# Shaping a nanobody against acyl carrier protein

The target is acyl carrier protein from Micrococcales: MIDDATLRTILSTHLPEADAAERALADPEASLFELGLDSIATFALLDDLAAAGVQAEFTELIARPTVSFLREASQR

The starting nanobody, numbered sequentially along its chain: QLQLVESGGGLVQAGGSLRLSCTASGSVDWMGWFRQGPGKEREFVAVIIIGDGSTYYVDSVKGRFTISRDNAKNTLYLQMNSLKSEDTAVYYCAAKGPEPGSPMYWGKGTRVTVSS

Folding the sequences together gives this model.
């Protein structure tokens, strides 16, 4: 399972606003798209997650673009 | 804001073909199709990324469905061949605008019924 410190670092790298990673973690059902994630950033975020041991596909993330999904994916 | 209008759904025999269309009212980062079968959760079907034309499909439709886009008409297509009863669903067009913070946008859906 990915810890919140690692997830926050990855989110803050790929979300454009300074507090967006904090907002995503505080509301795990918030849409990462509405927090600023686009398709390019999504692929880069997924690469960083893979390096941290989290396996998720672009197609899964667009279906549920949330921290809740990322945490669930980290448990697989 | 961004409006998505689907068409092309209908009743078709198993083994048949159907083509869905979706016209977007503005620019998009990506467009795709999701579907929701009776008593099931909505699931991803196919997506095309506008910037590089990359396409992705759920495994169950690979080799049978083809997603494509006419950029001049801002229209997304889903060609569905070798249809099976399990493809019966309401098919939803989905898209994300190119701007940071854009939500996902959804069409109203078009019903596809595959009879045996």
């Amino acid at each position: 399972m990915i810890d919140d410190a690692t997830l926050r670092t990855i989110l803050s790298t790929h979300l454009p606003e300074a507090d967006a990673a904090e907002r995503a973690l505080a509301d795990p059902e918030a849409s990462l798209f509405e927090l600023g994630l686009d398709s390019i950033a999504t692929f880069a975020l997924l690469d960083d997650l893979a390096a941290a041991g989290v396996q998720a596909e672009f197609t899964e993330l667009i279906a549920r673009p949330t921290v809740s999904f990322l945490r669930e994916a980290s448990q697989r | 804001q961004l409006q998505l209008v689907e068409s092309g759904g209908g009743l078709v025999q198993a083994g048949g073909s159907l083509r869905l269309s979706c016209t977007a009212s503005g620019s998009v980062d990506w467009m795709g199709w999701f579907r929701q079968g009776p008593g099931k959760e909505r699931e991803f079907v196919a997506v095309i990324i506008i910037g590089d034309g990359s396409t992705y499909y759920v495994d169950s439709v690979k080799g049978r469905f083809t997603i494509s886009r006419d950029n001049a008409k801002n229209t997304l297509y889903l060609q569905m061949n070798s249809l099976k009863s399990e493809d019966t669903a309401v098919y939803y067009c989905a898209a994300k605008g190119p701007e940071p913070g854009s939500p996902m946008y959804w069409g109203k859906g078009t019903r596809v019924t595959v009879s045996s």

Every structure and every effect on binding described here is computed, not measured.

## CDR1 and CDR3 around target S39 and F33

Binder D29, in the CDR1 loop, rests against target S39 and hydrogen-bonds to its side chain and backbone. True or false: with D29G, predicted binding falls below that of the starting design.

Result: True, and by a wide margin. The nanobody no longer has a reliable placement on the target. Glycine has no side chain to accept those hydrogen bonds, which probably help anchor the loop.

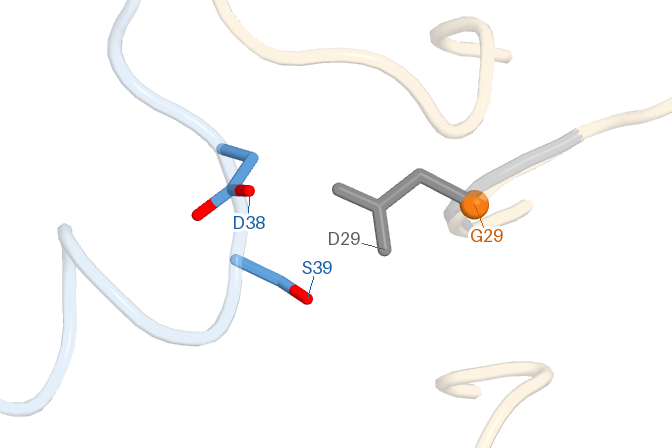
D29G laid onto the earlier design's pose, with the old side chain in gray, the new residue in orange and target D38 and S39 in blue. In every panel, a dashed line is a polar contact in that particular model; the description keeps to bonds found in a majority of the models.

Next door, binder W30 lies against target F33 and I62. In what direction, if any, does W30L move binding?

Result: Steeply downward, in the prediction. No convincing complex forms, perhaps because leucine is too small to cover the hydrophobic surface that tryptophan spans.

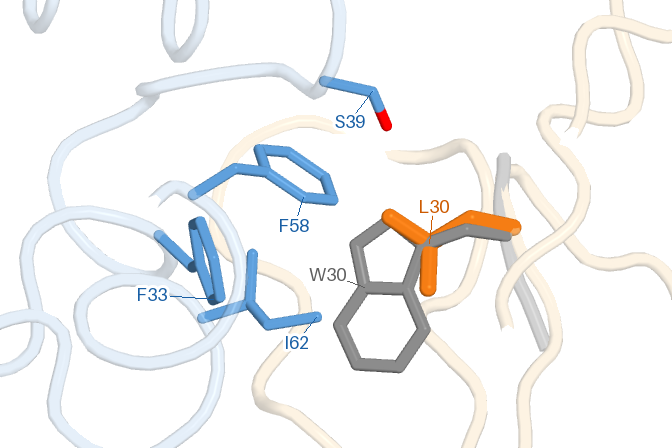
W30L with target F33, S39, F58 and I62.

Binder K96, at the start of CDR3, touches target F33. Claim: the K96L design is a better binder than the starting one. Agree or disagree?

Result: Agree; it is predicted to bind far better, and it becomes the best design so far. L96 touches the same F33. Leucine likely gives that aromatic ring a better nonpolar partner and avoids the cost of partly burying a charge.

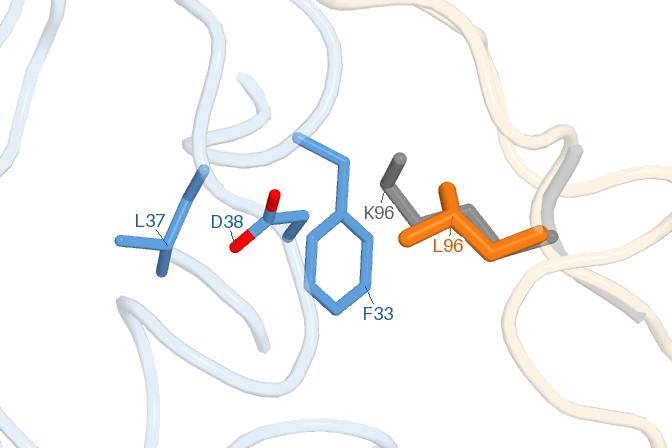
K96L with target F33, L37 and D38.

With L96 carried forward, binder W30 still contacts target F33 and I62. What verdict would you give W30F?

Result: Neutral; computed binding is about flat, and W30 stays. Phenylalanine reaches both target residues, suggesting that a smaller aromatic ring can do the same job.

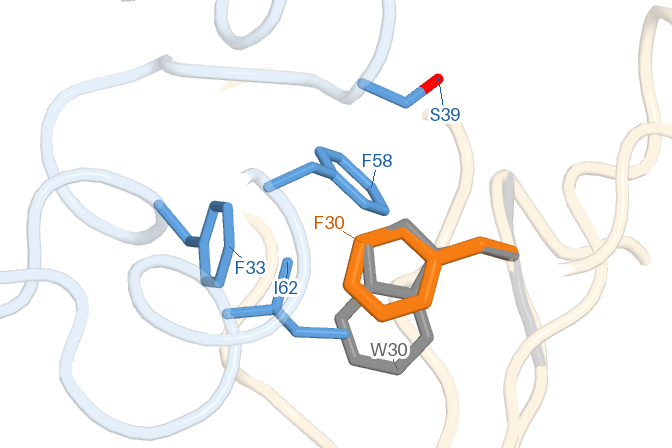
W30F with target F33, S39, F58 and I62.

Binder V28, in CDR1, has no lasting contact with the target. Is V28T worth pursuing?

Result: Not for binding, which is predicted to be roughly unchanged, so V28 remains. Threonine also stays clear of the target, which may be why its added polarity matters little.

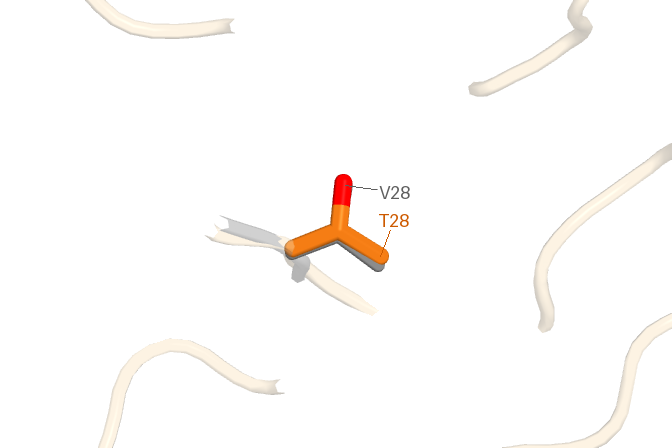
V28T, with no target residue near enough to draw.

Binder L96 leans on target F33. If we introduce its isomer with L96I, should we expect an improvement on the best design so far?

Result: No, expect a large decline. I96 still meets F33, while binder Y56 loses touch with target T59. Isoleucine branches closer to the backbone and may shift how the binder sits, though the contacts hardly explain so large a drop.

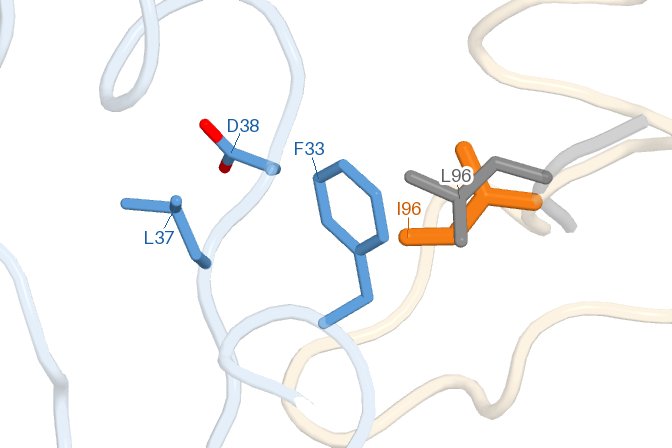
L96I with target F33, L37 and D38.

In the design carrying L96, binder D29 keeps its hydrogen bonds to target S39 but also lies near target D38, another negative charge. True or false: D29G in this setting weakens predicted binding.

Result: True, it is much weaker, and the model cannot settle on a bound arrangement. Any relief from charge repulsion seems to be outweighed by losing the hold on S39.

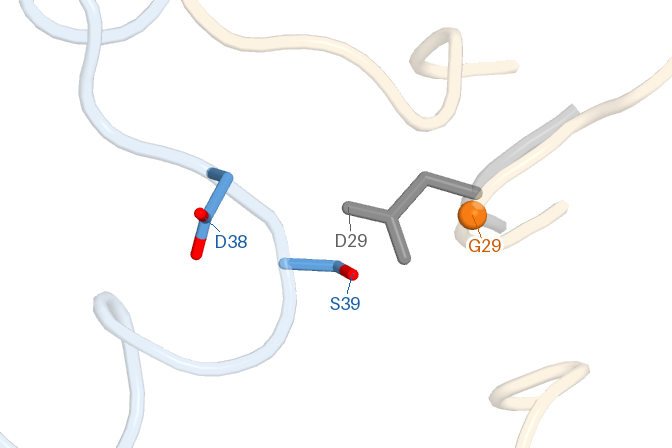
D29G with target D38 and S39.

## CDR3 beside target E34

Binder S102, in CDR3, only grazes target F33 and E34. Which way, if at all, does S102G shift binding?

Result: Downward; the design is modelled to bind less well. G102 brushes the same residues, so the contacts offer no explanation. One possibility is that glycine makes the loop more flexible and costlier to hold in place.

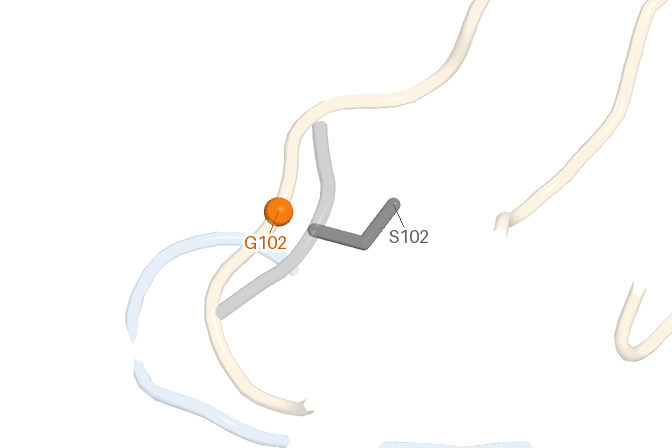
S102G, with no target residue close enough to show.

Binder G101 lightly brushes target F33, E34 and G36. Claim: G101D binds better than the best design so far. Agree or disagree?

Result: Disagree; predicted binding is far worse, and the binder's position becomes uncertain. Aspartate would bring a negative charge near target E17 and E34, making repulsion a plausible cause.

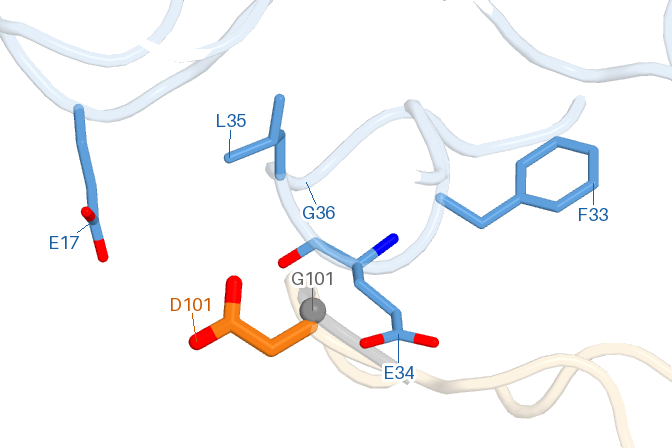
G101D laid onto the earlier design's pose, with target E17, F33, E34, L35 and G36.

## The hydrophobic surface around target F33, F58 and I62

Binder W30 bridges target F33 and I62 in the best design so far. What is your verdict on W30L now that L96 is present?

Result: Unfavourable; computed binding drops sharply. L30 gives up both partners and merely skims target S39 and F58. Binder D29 fits less closely against S39, while binder Y56 picks up F58. Since phenylalanine is tolerated, position 30 appears to need the reach and flat face of an aromatic ring.

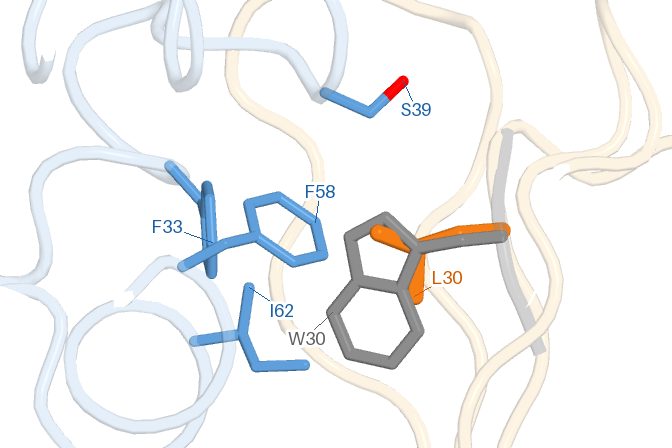
W30L beside target F33, S39, F58 and I62.

Binder V47, at the start of CDR2, nestles against target F58 and I62. Is the V47L swap worth pursuing for binding?

Result: No, it is predicted to bind far worse. L47 keeps both partners, but contacts shift around it. Binder I49 gains target F43 and binder Y56 gains target F58, while binder F44 leaves target I62 and binder D29 loses its snug fit on target S39. The extra carbon probably crowds a full site and nudges the whole binder.

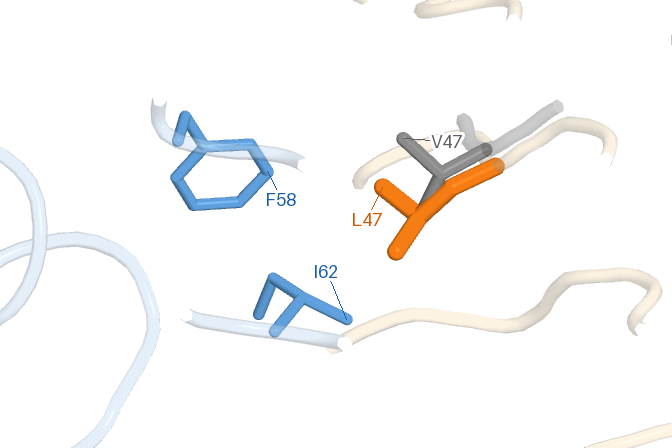
V47L with target F58 and I62.

Binder L96 offers target F33 a purely aliphatic surface. If we put a ring there with L96H, should we expect the binder to improve?

Result: No, expect a steep decline. The prediction finds no dependable way to seat the nanobody. Histidine is more polar and more rigid than leucine, and either property could spoil the fit against F33.

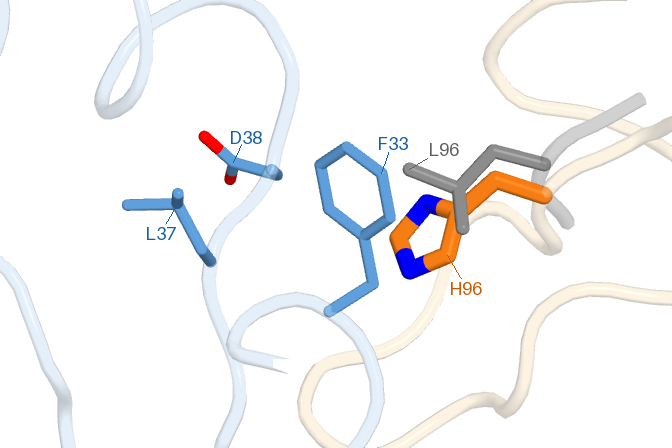
L96H with target F33, L37 and D38.

Binder Y56, at the far end of CDR2, lies on target F43 and T59. True or false: with Y56F, the nanobody is no longer expected to bind as well as the best design so far.

Result: False; it is expected to bind about as well, and Y56 is retained. F56 keeps both contacts and adds target F58. The ring seems to do the work, with little help from the hydroxyl.

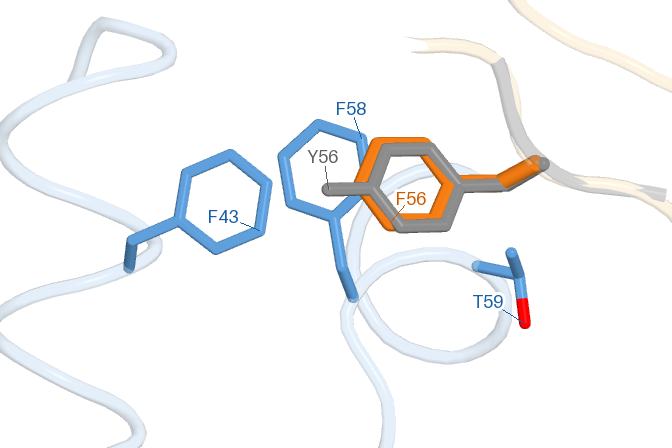
Y56F with target F43, F58 and T59.

## The binder loops along target F33 to S39

Binder D29 hydrogen-bonds to target S39 while sitting close to the negative target D38. In what direction, if any, does reversing its charge with D29K move binding?

Result: Far downward, by the computation, with no well-defined complex. Lysine could in principle attract D38, but its side chain cannot accept hydrogen bonds. Taken with the glycine swaps, this suggests that the bonds to S39 count for more than the nearby charge.

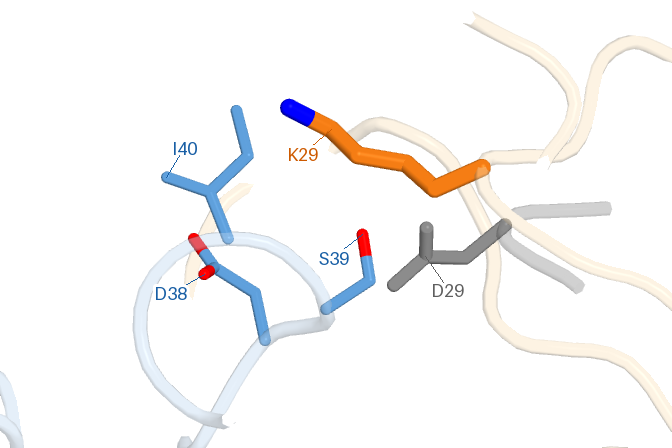
D29K with target D38, S39 and I40.

Binder P98, within CDR3, makes no persistent contact with the target. Claim: P98L is a better binder than the best design so far. Agree or disagree?

Result: Agree; predicted binding improves, and L98 is carried forward alongside L96. The new leucine has no regular target partner either, so contacts do not account for the gain. Removing proline's backbone constraint may let CDR3 adopt a more suitable shape.

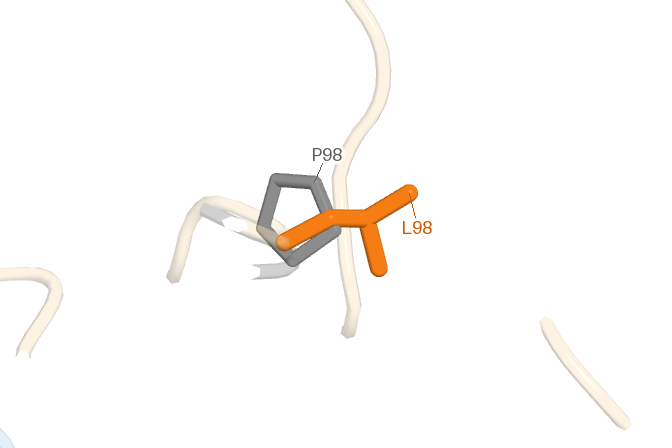
P98L, with no target residue within drawing distance.

In this new best design, binder G101 is only in glancing contact with target F33, E34 and G36. What verdict would you give G101Y?

Result: Neutral; modelled binding stays about level, and G101 is kept. Yet Y101 lies against target P16, E17, E34, L35 and G36 and hydrogen-bonds to E17. The cost of stripping water from this acidic edge may cancel those gains. Tolerance of so large a residue also suggests that aspartate's trouble here is charge rather than size.

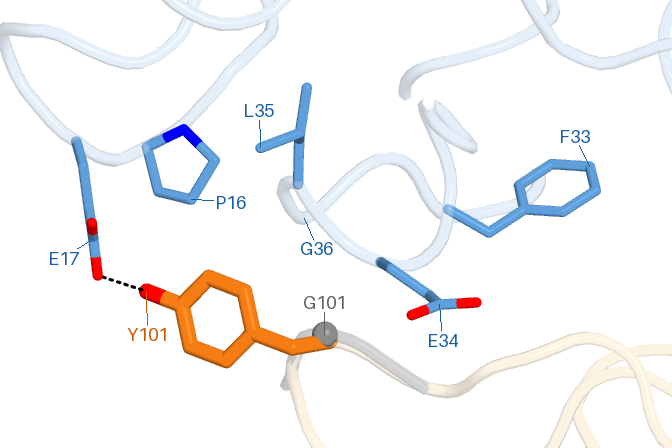
G101Y with target P16, E17, F33, E34, L35 and G36.

Binder L96 still sits against target F33. With L98 in place, is a return to lysine through L96K worth pursuing?

Result: No, it is predicted to bind worse. K96 keeps the F33 contact, and binder D29 is no longer close to the like charge of target D38. That relief apparently does not make up for placing a charged side chain beside F33.

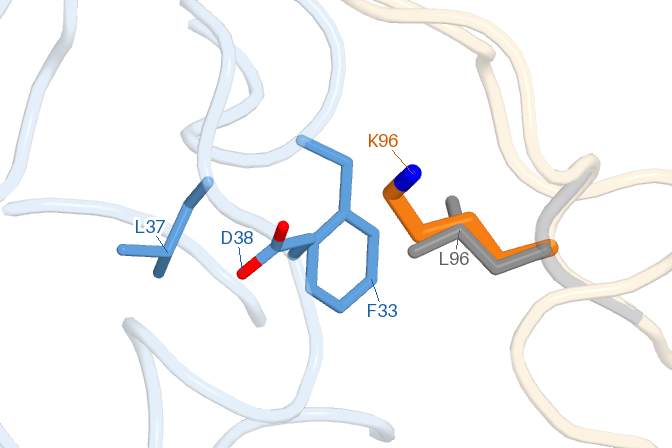
L96K with target F33, L37 and D38.

## The interface as a whole

The best design overall is K96L/P98L, predicted to bind far better than the start, with a confidently modelled interface: QLQLVESGGGLVQAGGSLRLSCTASGSVDWMGWFRQGPGKEREFVAVIIIGDGSTYYVDSVKGRFTISRDNAKNTLYLQMNSLKSEDTAVYYCAALGLEPGSPMYWGKGTRVTVSS

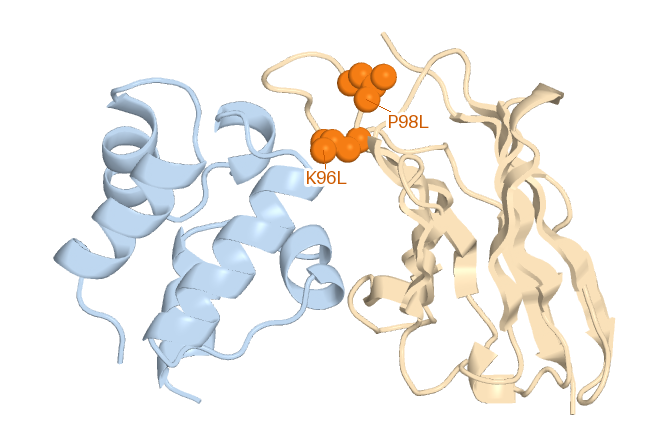
The whole final complex, with the target in pale blue, the binder in pale orange and the K96L/P98L side chains as orange spheres.

The predictions favor a closely fitted hydrophobic face with a polar anchor. Binder W30, L96 and M104 gather around target F33. Binder W30, F34, F44 and V47 surround target I62, while V47 and I49 meet target F58, Y56 covers target F43 and T59, and P103 rests on target E34. Of these, binder F34, F44, I49, P103 and M104 are never swapped, so their roles are inferred from contacts alone.

In the binder, the predictions favor aspartate at 29 to hydrogen-bond with target S39, despite the neighbouring negative charge. They favor an aromatic ring at 30, compact valine over leucine at 47, and leucine over lysine, isoleucine or histidine at 96. Tyrosine and phenylalanine serve about equally at 56, and leucine is preferred to proline at 98 even without a steady partner on the target.

They count against glycine or lysine at 29, leucine at 30, aspartate at 101 and glycine at 102. Added contacts alone do not ensure better predicted binding, and on this target even a swap between similar hydrophobic side chains can be costly.